# Substitutions in an antibody Fv against a Thiotrichales sulfurtransferase

The target was a sulfurtransferase from Thiotrichales: MDNYNIDSEGFLLDFDSWDIKFCEHIADQEGILLSDKHFIIINFLREYYKKNHKSPAIRELVKSLKDKYGNEIGNSLFLQILFPVSPAVQAAKLAGLPKPKKCI

The starting Fv, with heavy chain (HC) and light chain (LC) each numbered sequentially, was: VH: EVQLVESGAEVKKPGSSVKVSCKASGDTFSNLFISWVRQAPGQGLEWMGGIIRRFDFANYAQKFQGRVTITADESTSTAYMELSSLRSEDTAVYYCARQRVLPSESGRLIFFIDVWGQGTTVTVSS VL: QSALTQPASVSGSLGQSVTISCTGSSSDVGRYGYVSWYQQHPGKAPNLMIYDTKRASGVSNRFSGSKSGNTASLTISGLQAEDEADYYCSSLYRGILAVFGGGTKLTVL

A model of the two together, with the target as the first chain:
Amino acid sequence: MDNYNIDSEGFLLDFDSWDIKFCEHIADQEGILLSDKHFIIINFLREYYKKNHKSPAIRELVKSLKDKYGNEIGNSLFLQILFPVSPAVQAAKLAGLPKPKKCI
Amino acid sequence: EVQLVESGAEVKKPGSSVKVSCKASGDTFSNLFISWVRQAPGQGLEWMGGIIRRFDFANYAQKFQGRVTITADESTSTAYMELSSLRSEDTAVYYCARQRVLPSESGRLIFFIDVWGQGTTVTVSS
Amino acid sequence: QSALTQPASVSGSLGQSVTISCTGSSSDVGRYGYVSWYQQHPGKAPNLMIYDTKRASGVSNRFSGSKSGNTASLTISGLQAEDEADYYCSSLYRGILAVFGGGTKLTVL
């Protein structure tokens, strides 16, 4: 953790400095037991950010996951099971993305 | 109405494994979120892990990682919990339980257990 | 912080009220969390009484749930002999994990 540039809320400032150790540390702080399903979402978000240069809000995240993986993964209930406090925010934090902005 | 019926009591030796079954009825099995909770004699309730077939998702408490496997067979509407490398401190009653999810008034989701199996006593002794 | 803290025991007289506390973090119990309450009689499976602050179907209105700050409370009014049991709070917090408090033995005097 001492080797990562993070903001005051714990979000990674340098996207390319992300690694599994960072992700595991944030998961421990958030009380999340990482599974293969968590990594499906995390890896999707890392690719999403490479293309779009932003962190998706919850509606766009669900829609984008549904378009790629179908209704079982692109499902707001499933995302809340994986990331129960705030799905879009927690998933972005674990993925080393900036905090999602509110949708306009 | 959901009902959960567990397999019968078991007596096991240290180092062996146990596999407890939980047959569900009264709802579409793939939508059920089944958890496993144990209780050692005179002790409190301890969540072990859970499974939901709809999402092909299982997760475990950190204490049991590597020793517990939770599976489900949709064709028989049955969930299973297998605990390996048994020790005497694994002597407990093992419950299967259905977790539900409902929206709160604020729109936040609320997770809770509303249906419990009758419990399966597992005794581990030399 | 991930543990839910309950008193080991409480007691009350027939006809009186008793309150059982469950203390945790703001994410588990407080502003961003919630708890459920379970009653367990000896030799029996637990039974859902309260989820968040709402009574489960078929539960007597003598049972009520509330919270203030990071403490949830189960209040049982008009105590009856059959209320003597173990009571557990539970939170589904920090992912999909469920955690239980250590349990509270209620003795009816």

All structures and binding effects described here were predicted by computation, and none was measured.

## HC R54H, L109T and F111L

This design replaced HC Arg54 in CDR-H2 and HC Leu109 and Phe111 in CDR-H3. Their contacts were unknown, because the starting Fv could not be placed reliably on the target. The design ranked lower, so the starting Fv remained the working design. The new pose was also uncertain and offered no explanation.

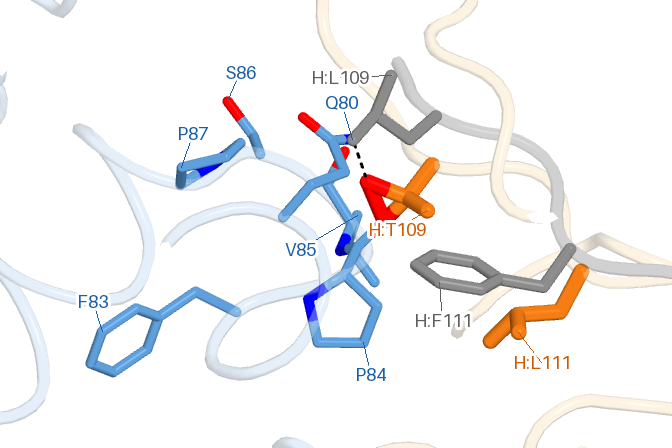
HC L109T and F111L near target Gln80, Pro84 and Val85, with the old binder overlaid on the new pose (old side chains gray, new ones orange, target residues blue). Throughout, dashed lines are the polar contacts of just the one model drawn; the discussion ignores those that don't recur across predictions.

## HC F55T

Threonine replaced HC Phe55, a CDR-H2 residue with no assignable partners. The substitution was predicted to diminish binding and was dropped. No dependable pose emerged, although the loss of a large nonpolar surface may have mattered.

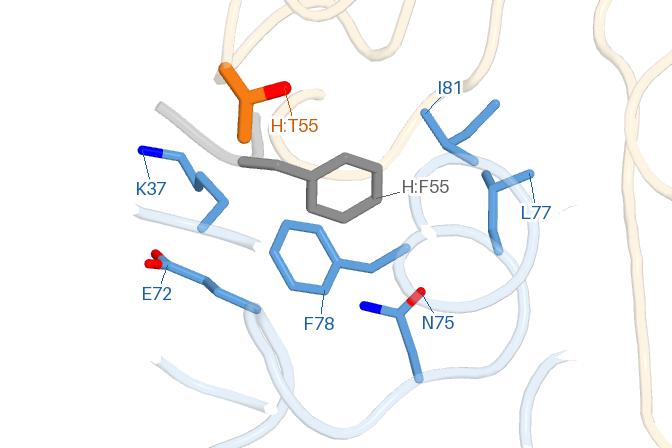
HC F55T with target Glu72, Asn75, Phe78 and Ile81.

## HC F55W and LC I96A

HC Phe55 was enlarged to tryptophan, while LC Ile96 in CDR-L3 was trimmed to alanine. Neither had established contacts. The pair was predicted to be harmful and was discarded. Placement remained doubtful, and the two effects could not be separated.

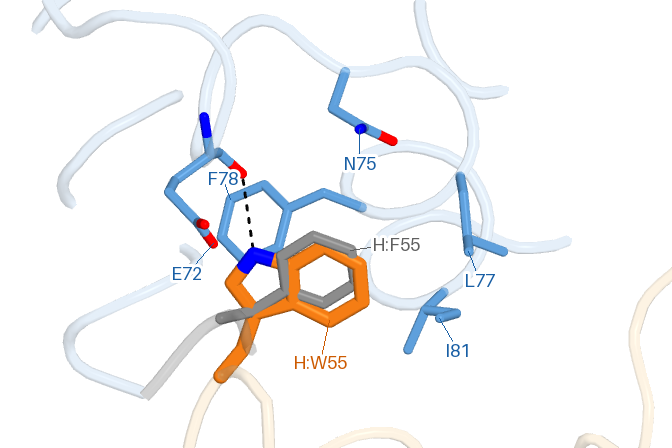
HC F55W with target Asn75, Leu77, Phe78 and Ile81.

## LC L97D

Aspartate replaced LC Leu97 in CDR-L3, whose partners were likewise undefined. This design was predicted to bind worse and was set aside. Its pose was unreliable, but a carboxylate would be costly wherever the leucine had been buried.

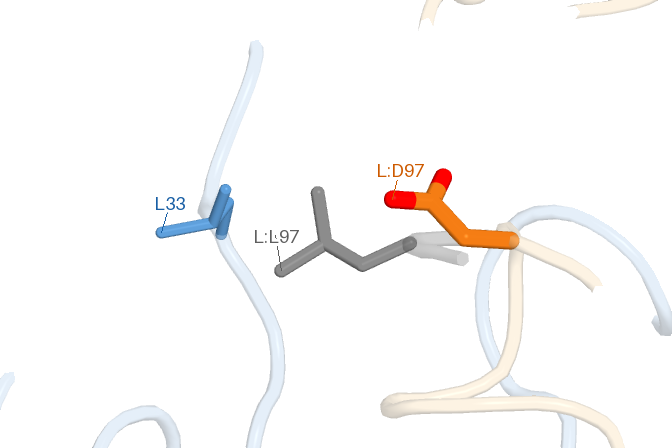
LC L97D with target Leu33.

## HC F55Y

Tyrosine added a hydroxyl to the ring of HC Phe55, which still had no known contacts. The design ranked below the starting Fv and was not kept. The complex stayed unresolved, but the result suggested that even a small polar addition was unwelcome here.

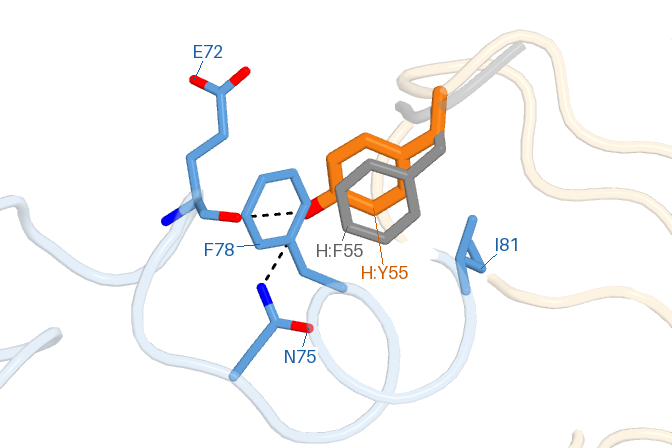
HC F55Y near target Glu72, Asn75, Phe78 and Ile81, with the old binder overlaid on the new pose.

## HC F55Y and LC R94N

The same tyrosine was combined with asparagine in place of LC Arg94, a CDR-L3 residue whose contacts were also unknown. Predicted binding diminished, and the working design stood. With no trustworthy pose, and with the tyrosine unfavorable by itself, the effect of losing the arginine was unclear.

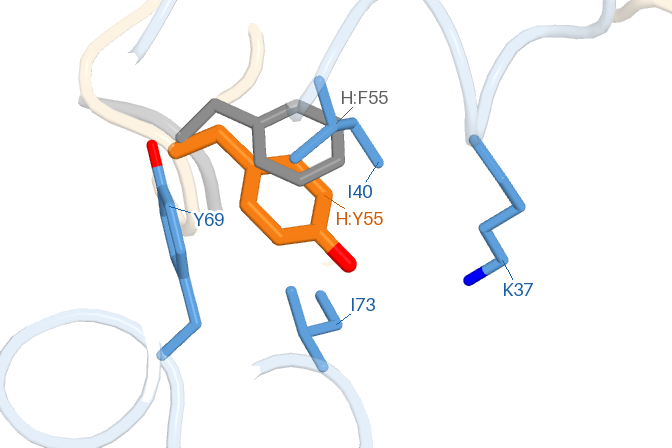
HC F55Y near target Lys37, Ile40, Tyr69 and Ile73, with the old binder overlaid on the new pose.

## HC F111I with LC R94L and G95D

HC Phe111 became isoleucine, LC Arg94 leucine and LC Gly95 aspartate, all at positions without defined partners. The combination ranked lower and was dropped. It made CDR-L3 more negative, but the pose was too uncertain to link that shift to the result.

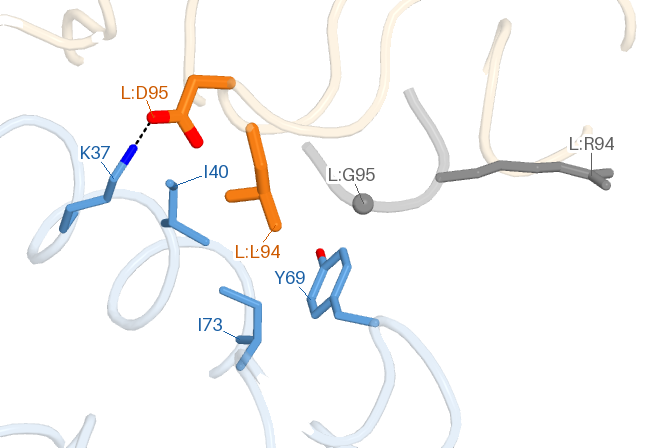
LC R94L and G95D near target Lys37, Ile40, Tyr69 and Ile73, with the old binder overlaid on the new pose.

## HC F57Y

Tyrosine replaced HC Phe57, another CDR-H2 residue without assignable contacts. The substitution was predicted to boost binding and entered the working design.

The Fv now took a well-defined pose, with HC Tyr57 lying against target Lys37, Phe78 and Leu82. Tyrosine plausibly suited this mixed surface, offering a ring to the nonpolar side chains and a polar tip compatible with the lysine. No hydrogen bond was identified for the hydroxyl, however.

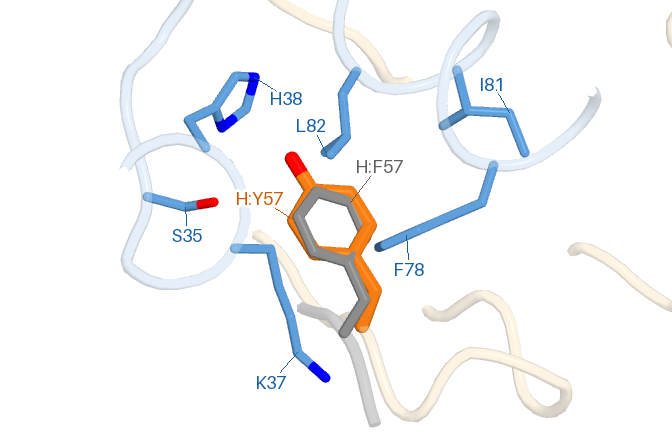
HC F57Y with target Lys37, His38, Phe78 and Leu82.

## HC R54K and R108S

Lysine replaced HC Arg54, which grazed target Glu72, Asn75 and Leu77, and serine replaced HC Arg108, which brushed target Pro84 and Val85. The pair was predicted to be harmless but offered no clear gain, so it was not adopted.

HC Lys54 lightly touched target Glu72, as HC Ser108 did target Gln80 and Pro84. HC Leu109 took over from HC Phe33 against target Ile81. Exchanging marginal contacts for similar ones probably accounted for the even result.

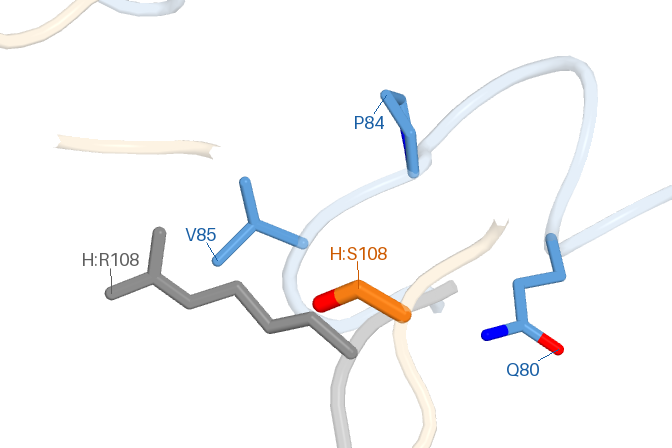
HC R108S with target Gln80, Pro84 and Val85.

## HC Y57F and LC R94K

HC Tyr57, which rested on target Lys37, Phe78 and Leu82, reverted to phenylalanine, and LC Arg94 became lysine. That arginine had formed a salt bridge with target Asp28, lain along target Gly31, Ile32 and Leu33, and hydrogen-bonded to the backbone of that loop.

The design was predicted to bind worse and was rejected. It no longer had a reliable pose, like every earlier design with HC Phe57, so the reversion may have been sufficient. Lysine kept the charge without arginine's broad hydrogen-bonding group, but its own effect was not isolated.

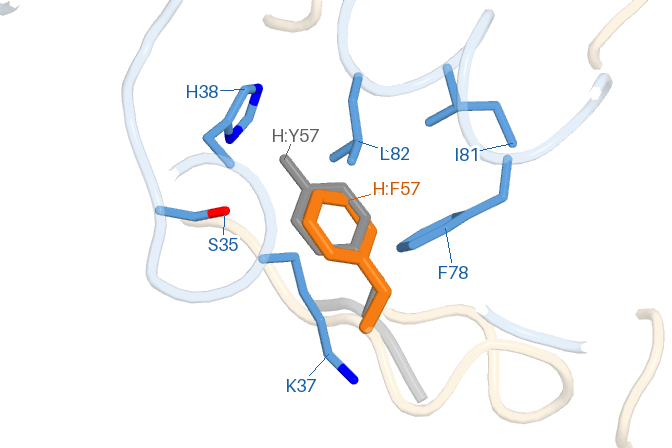
HC Y57F with target Lys37, His38, Phe78 and Leu82.

## HC P103R and LC G95N

Arginine replaced HC Pro103, a CDR-H3 residue with no consistent target contact, and asparagine replaced LC Gly95, which only skimmed target Ile81. The result ranked higher and became the working design.

HC Arg103 hydrogen-bonded to target Gln80. LC Asn95 settled against target Ile32 and hydrogen-bonded to target His38 and the Leu33 backbone, while HC Leu109 replaced HC Phe33 on target Ile81. Both substitutions supplied polar side chains where there had been none, so either could have contributed.

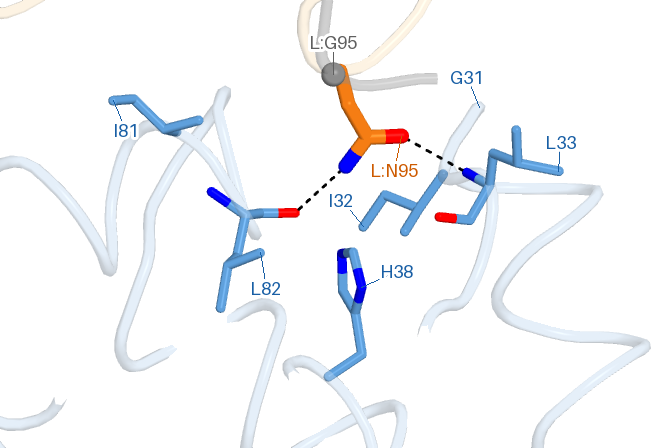
LC G95N with target Ile32, Leu33, His38 and Ile81.

## HC F55M and R108N with LC R31K

Methionine replaced HC Phe55, which now sat against target Glu72, Asn75, Phe78 and Ile81. HC Arg108, in glancing contact with target Gln80 and Val85, became asparagine, and LC Arg31 in CDR-L1, which just reached target Val85, became lysine.

The design ranked far lower and was discarded. It could no longer be placed with confidence. Exchanging a rigid, well-packed ring for a flexible chain was the likeliest cause, consistent with the earlier HC Phe55 variants, although the other substitutions may have added to the loss.

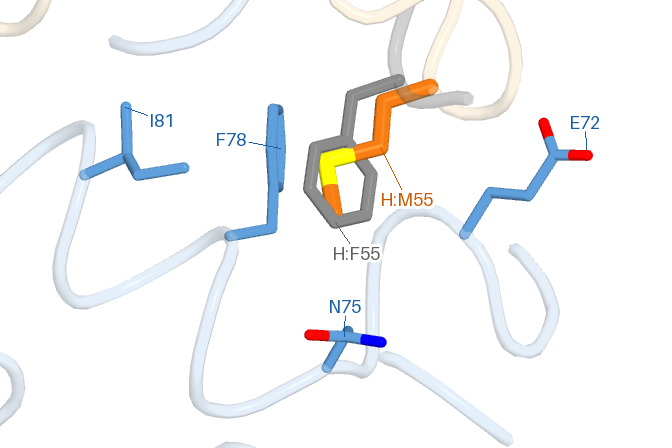
HC F55M with target Glu72, Asn75, Phe78 and Ile81.

## HC R53P and LC L92K

HC Arg53 in CDR-H2 became proline, and LC Leu92 in CDR-L3 became lysine. Neither original residue had a persistent target partner. The pair was predicted to be helpful and was carried forward.

The new residues made no lasting contact either, but HC Val101 now leaned on target Leu77. Any benefit was probably indirect, perhaps through proline restricting the loop that carried HC Phe55 and Tyr57.

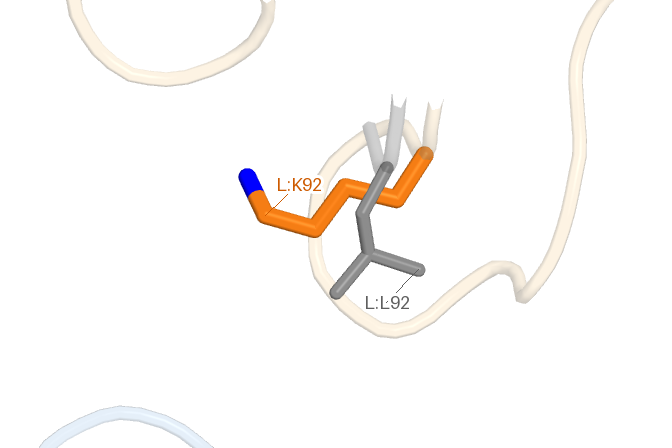
LC L92K, with no target residue near enough to be drawn.

## HC R54N

Asparagine replaced HC Arg54, which lightly touched target Glu72 and Asn75. The substitution was predicted to be harmful, and the arginine stayed. HC Asn54 retained only a faint contact with target Glu72. Positive charge near this glutamate may have been useful, since the earlier design with lysine held its rank and the one with histidine fell, though both carried other substitutions.

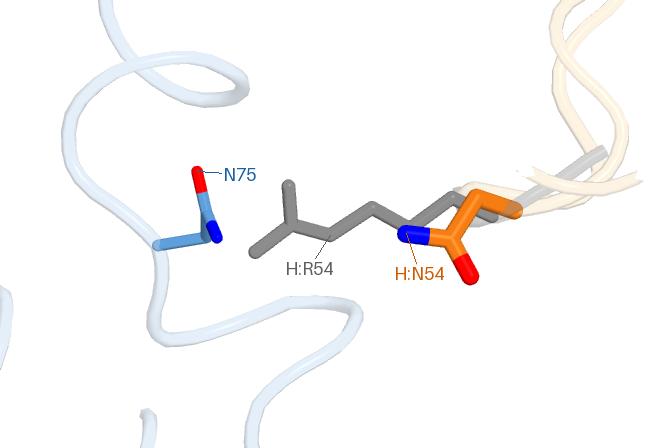
HC R54N with target Asn75.

## HC Q99E and G107E with LC K54N

Glutamate replaced both HC Gln99 and HC Gly107 in CDR-H3, and asparagine replaced LC Lys54 in CDR-L2. Only the glycine had engaged the target, through a backbone hydrogen bond to Gln80. The design was predicted to bind better, and all three substitutions were retained.

HC Glu107 kept that bond, and the other two positions still lacked steady contacts. Elsewhere, HC Phe33 returned to target Ile81, LC Leu97 met target Leu33, and HC Val101 left target Leu77. LC Asn95 gave up target Ile32 and moved its hydrogen bond from the backbone of target Leu33 to that of Ile81. The gain may have reflected this resettling, but the contacts did not identify the substitution responsible.

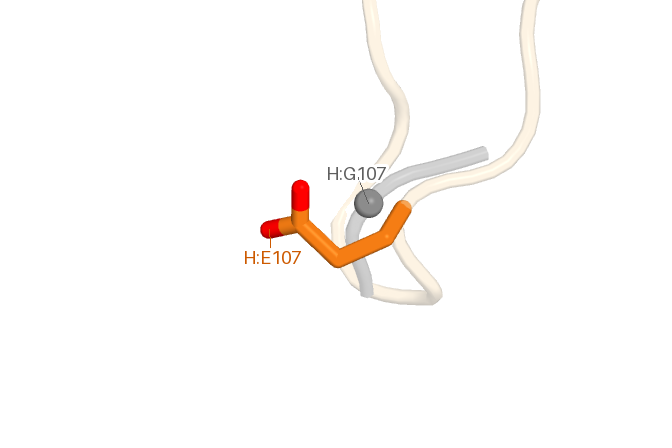
HC G107E, with no target residue near enough to be drawn.

## HC R103Q and LC N95K

Glutamine replaced HC Arg103, which hydrogen-bonded to target Gln80. Lysine replaced LC Asn95, which bonded to the target Ile81 backbone and rested on target Pro84. The pair was predicted to diminish binding sharply and was not kept.

Both hydrogen bonds disappeared: HC Gln103 merely brushed target Gln80, and LC Lys95 kept only the contact with target Pro84. Packing was also lost between HC Phe55 and target Ile81, HC Leu109 and target Leu77, and LC Arg94 and target Gly31. Glutamine may have been too short, or lysine too long, to preserve the wider fit.

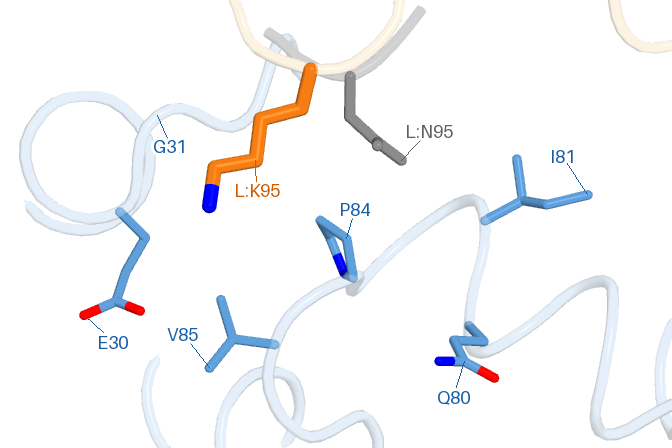
LC N95K with target Gln80, Ile81, Pro84 and Val85.

## The combined substitutions

The best design carried HC R53P, F57Y, Q99E, P103R and G107E with LC K54N, L92K and G95N. It ranked far higher than the starting Fv and had a confidently predicted interface.

Its sequence was: VH: EVQLVESGAEVKKPGSSVKVSCKASGDTFSNLFISWVRQAPGQGLEWMGGIIPRFDYANYAQKFQGRVTITADESTSTAYMELSSLRSEDTAVYYCARERVLRSESERLIFFIDVWGQGTTVTVSS VL: QSALTQPASVSGSLGQSVTISCTGSSSDVGRYGYVSWYQQHPGKAPNLMIYDTNRASGVSNRFSGSKSGNTASLTISGLQAEDEADYYCSSKYRNILAVFGGGTKLTVL

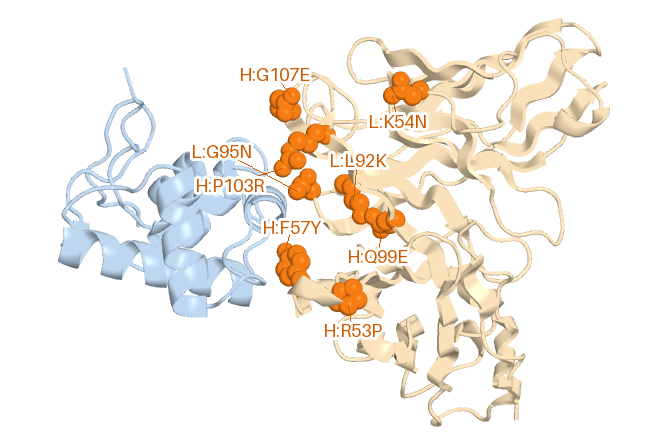
The final complex, with the target pale blue, the binder pale orange and side chains that differ from the start as orange spheres.

The predictions favored aromatic and aliphatic side chains over the target's helical patch of Leu77, Phe78, Ile81 and Leu82, supplied by HC Phe33, Phe55, Tyr57 and Leu109. Single substitutions gave the clearest evidence: HC position 57 preferred tyrosine to phenylalanine, whereas HC position 55 preferred the reverse.

Around that patch, the favored design paired LC Arg94 with target Asp28, HC Arg103 and the HC Glu107 backbone with target Gln80, and the compact amide of LC Asn95 with the target backbone. HC Arg108 lay against target Val85. These positions were only changed alongside others, so their individual importance was less certain. A nonpolar side chain at LC position 97 appeared to suit target Leu33, as did a positive one at HC position 54 near target Glu72.

The predictions argued against replacing HC Phe55, removing the HC Tyr57 hydroxyl, neutralizing HC Arg54, putting aspartate at LC position 97, or giving up the hydrogen bonds of HC Arg103 and LC Asn95 together.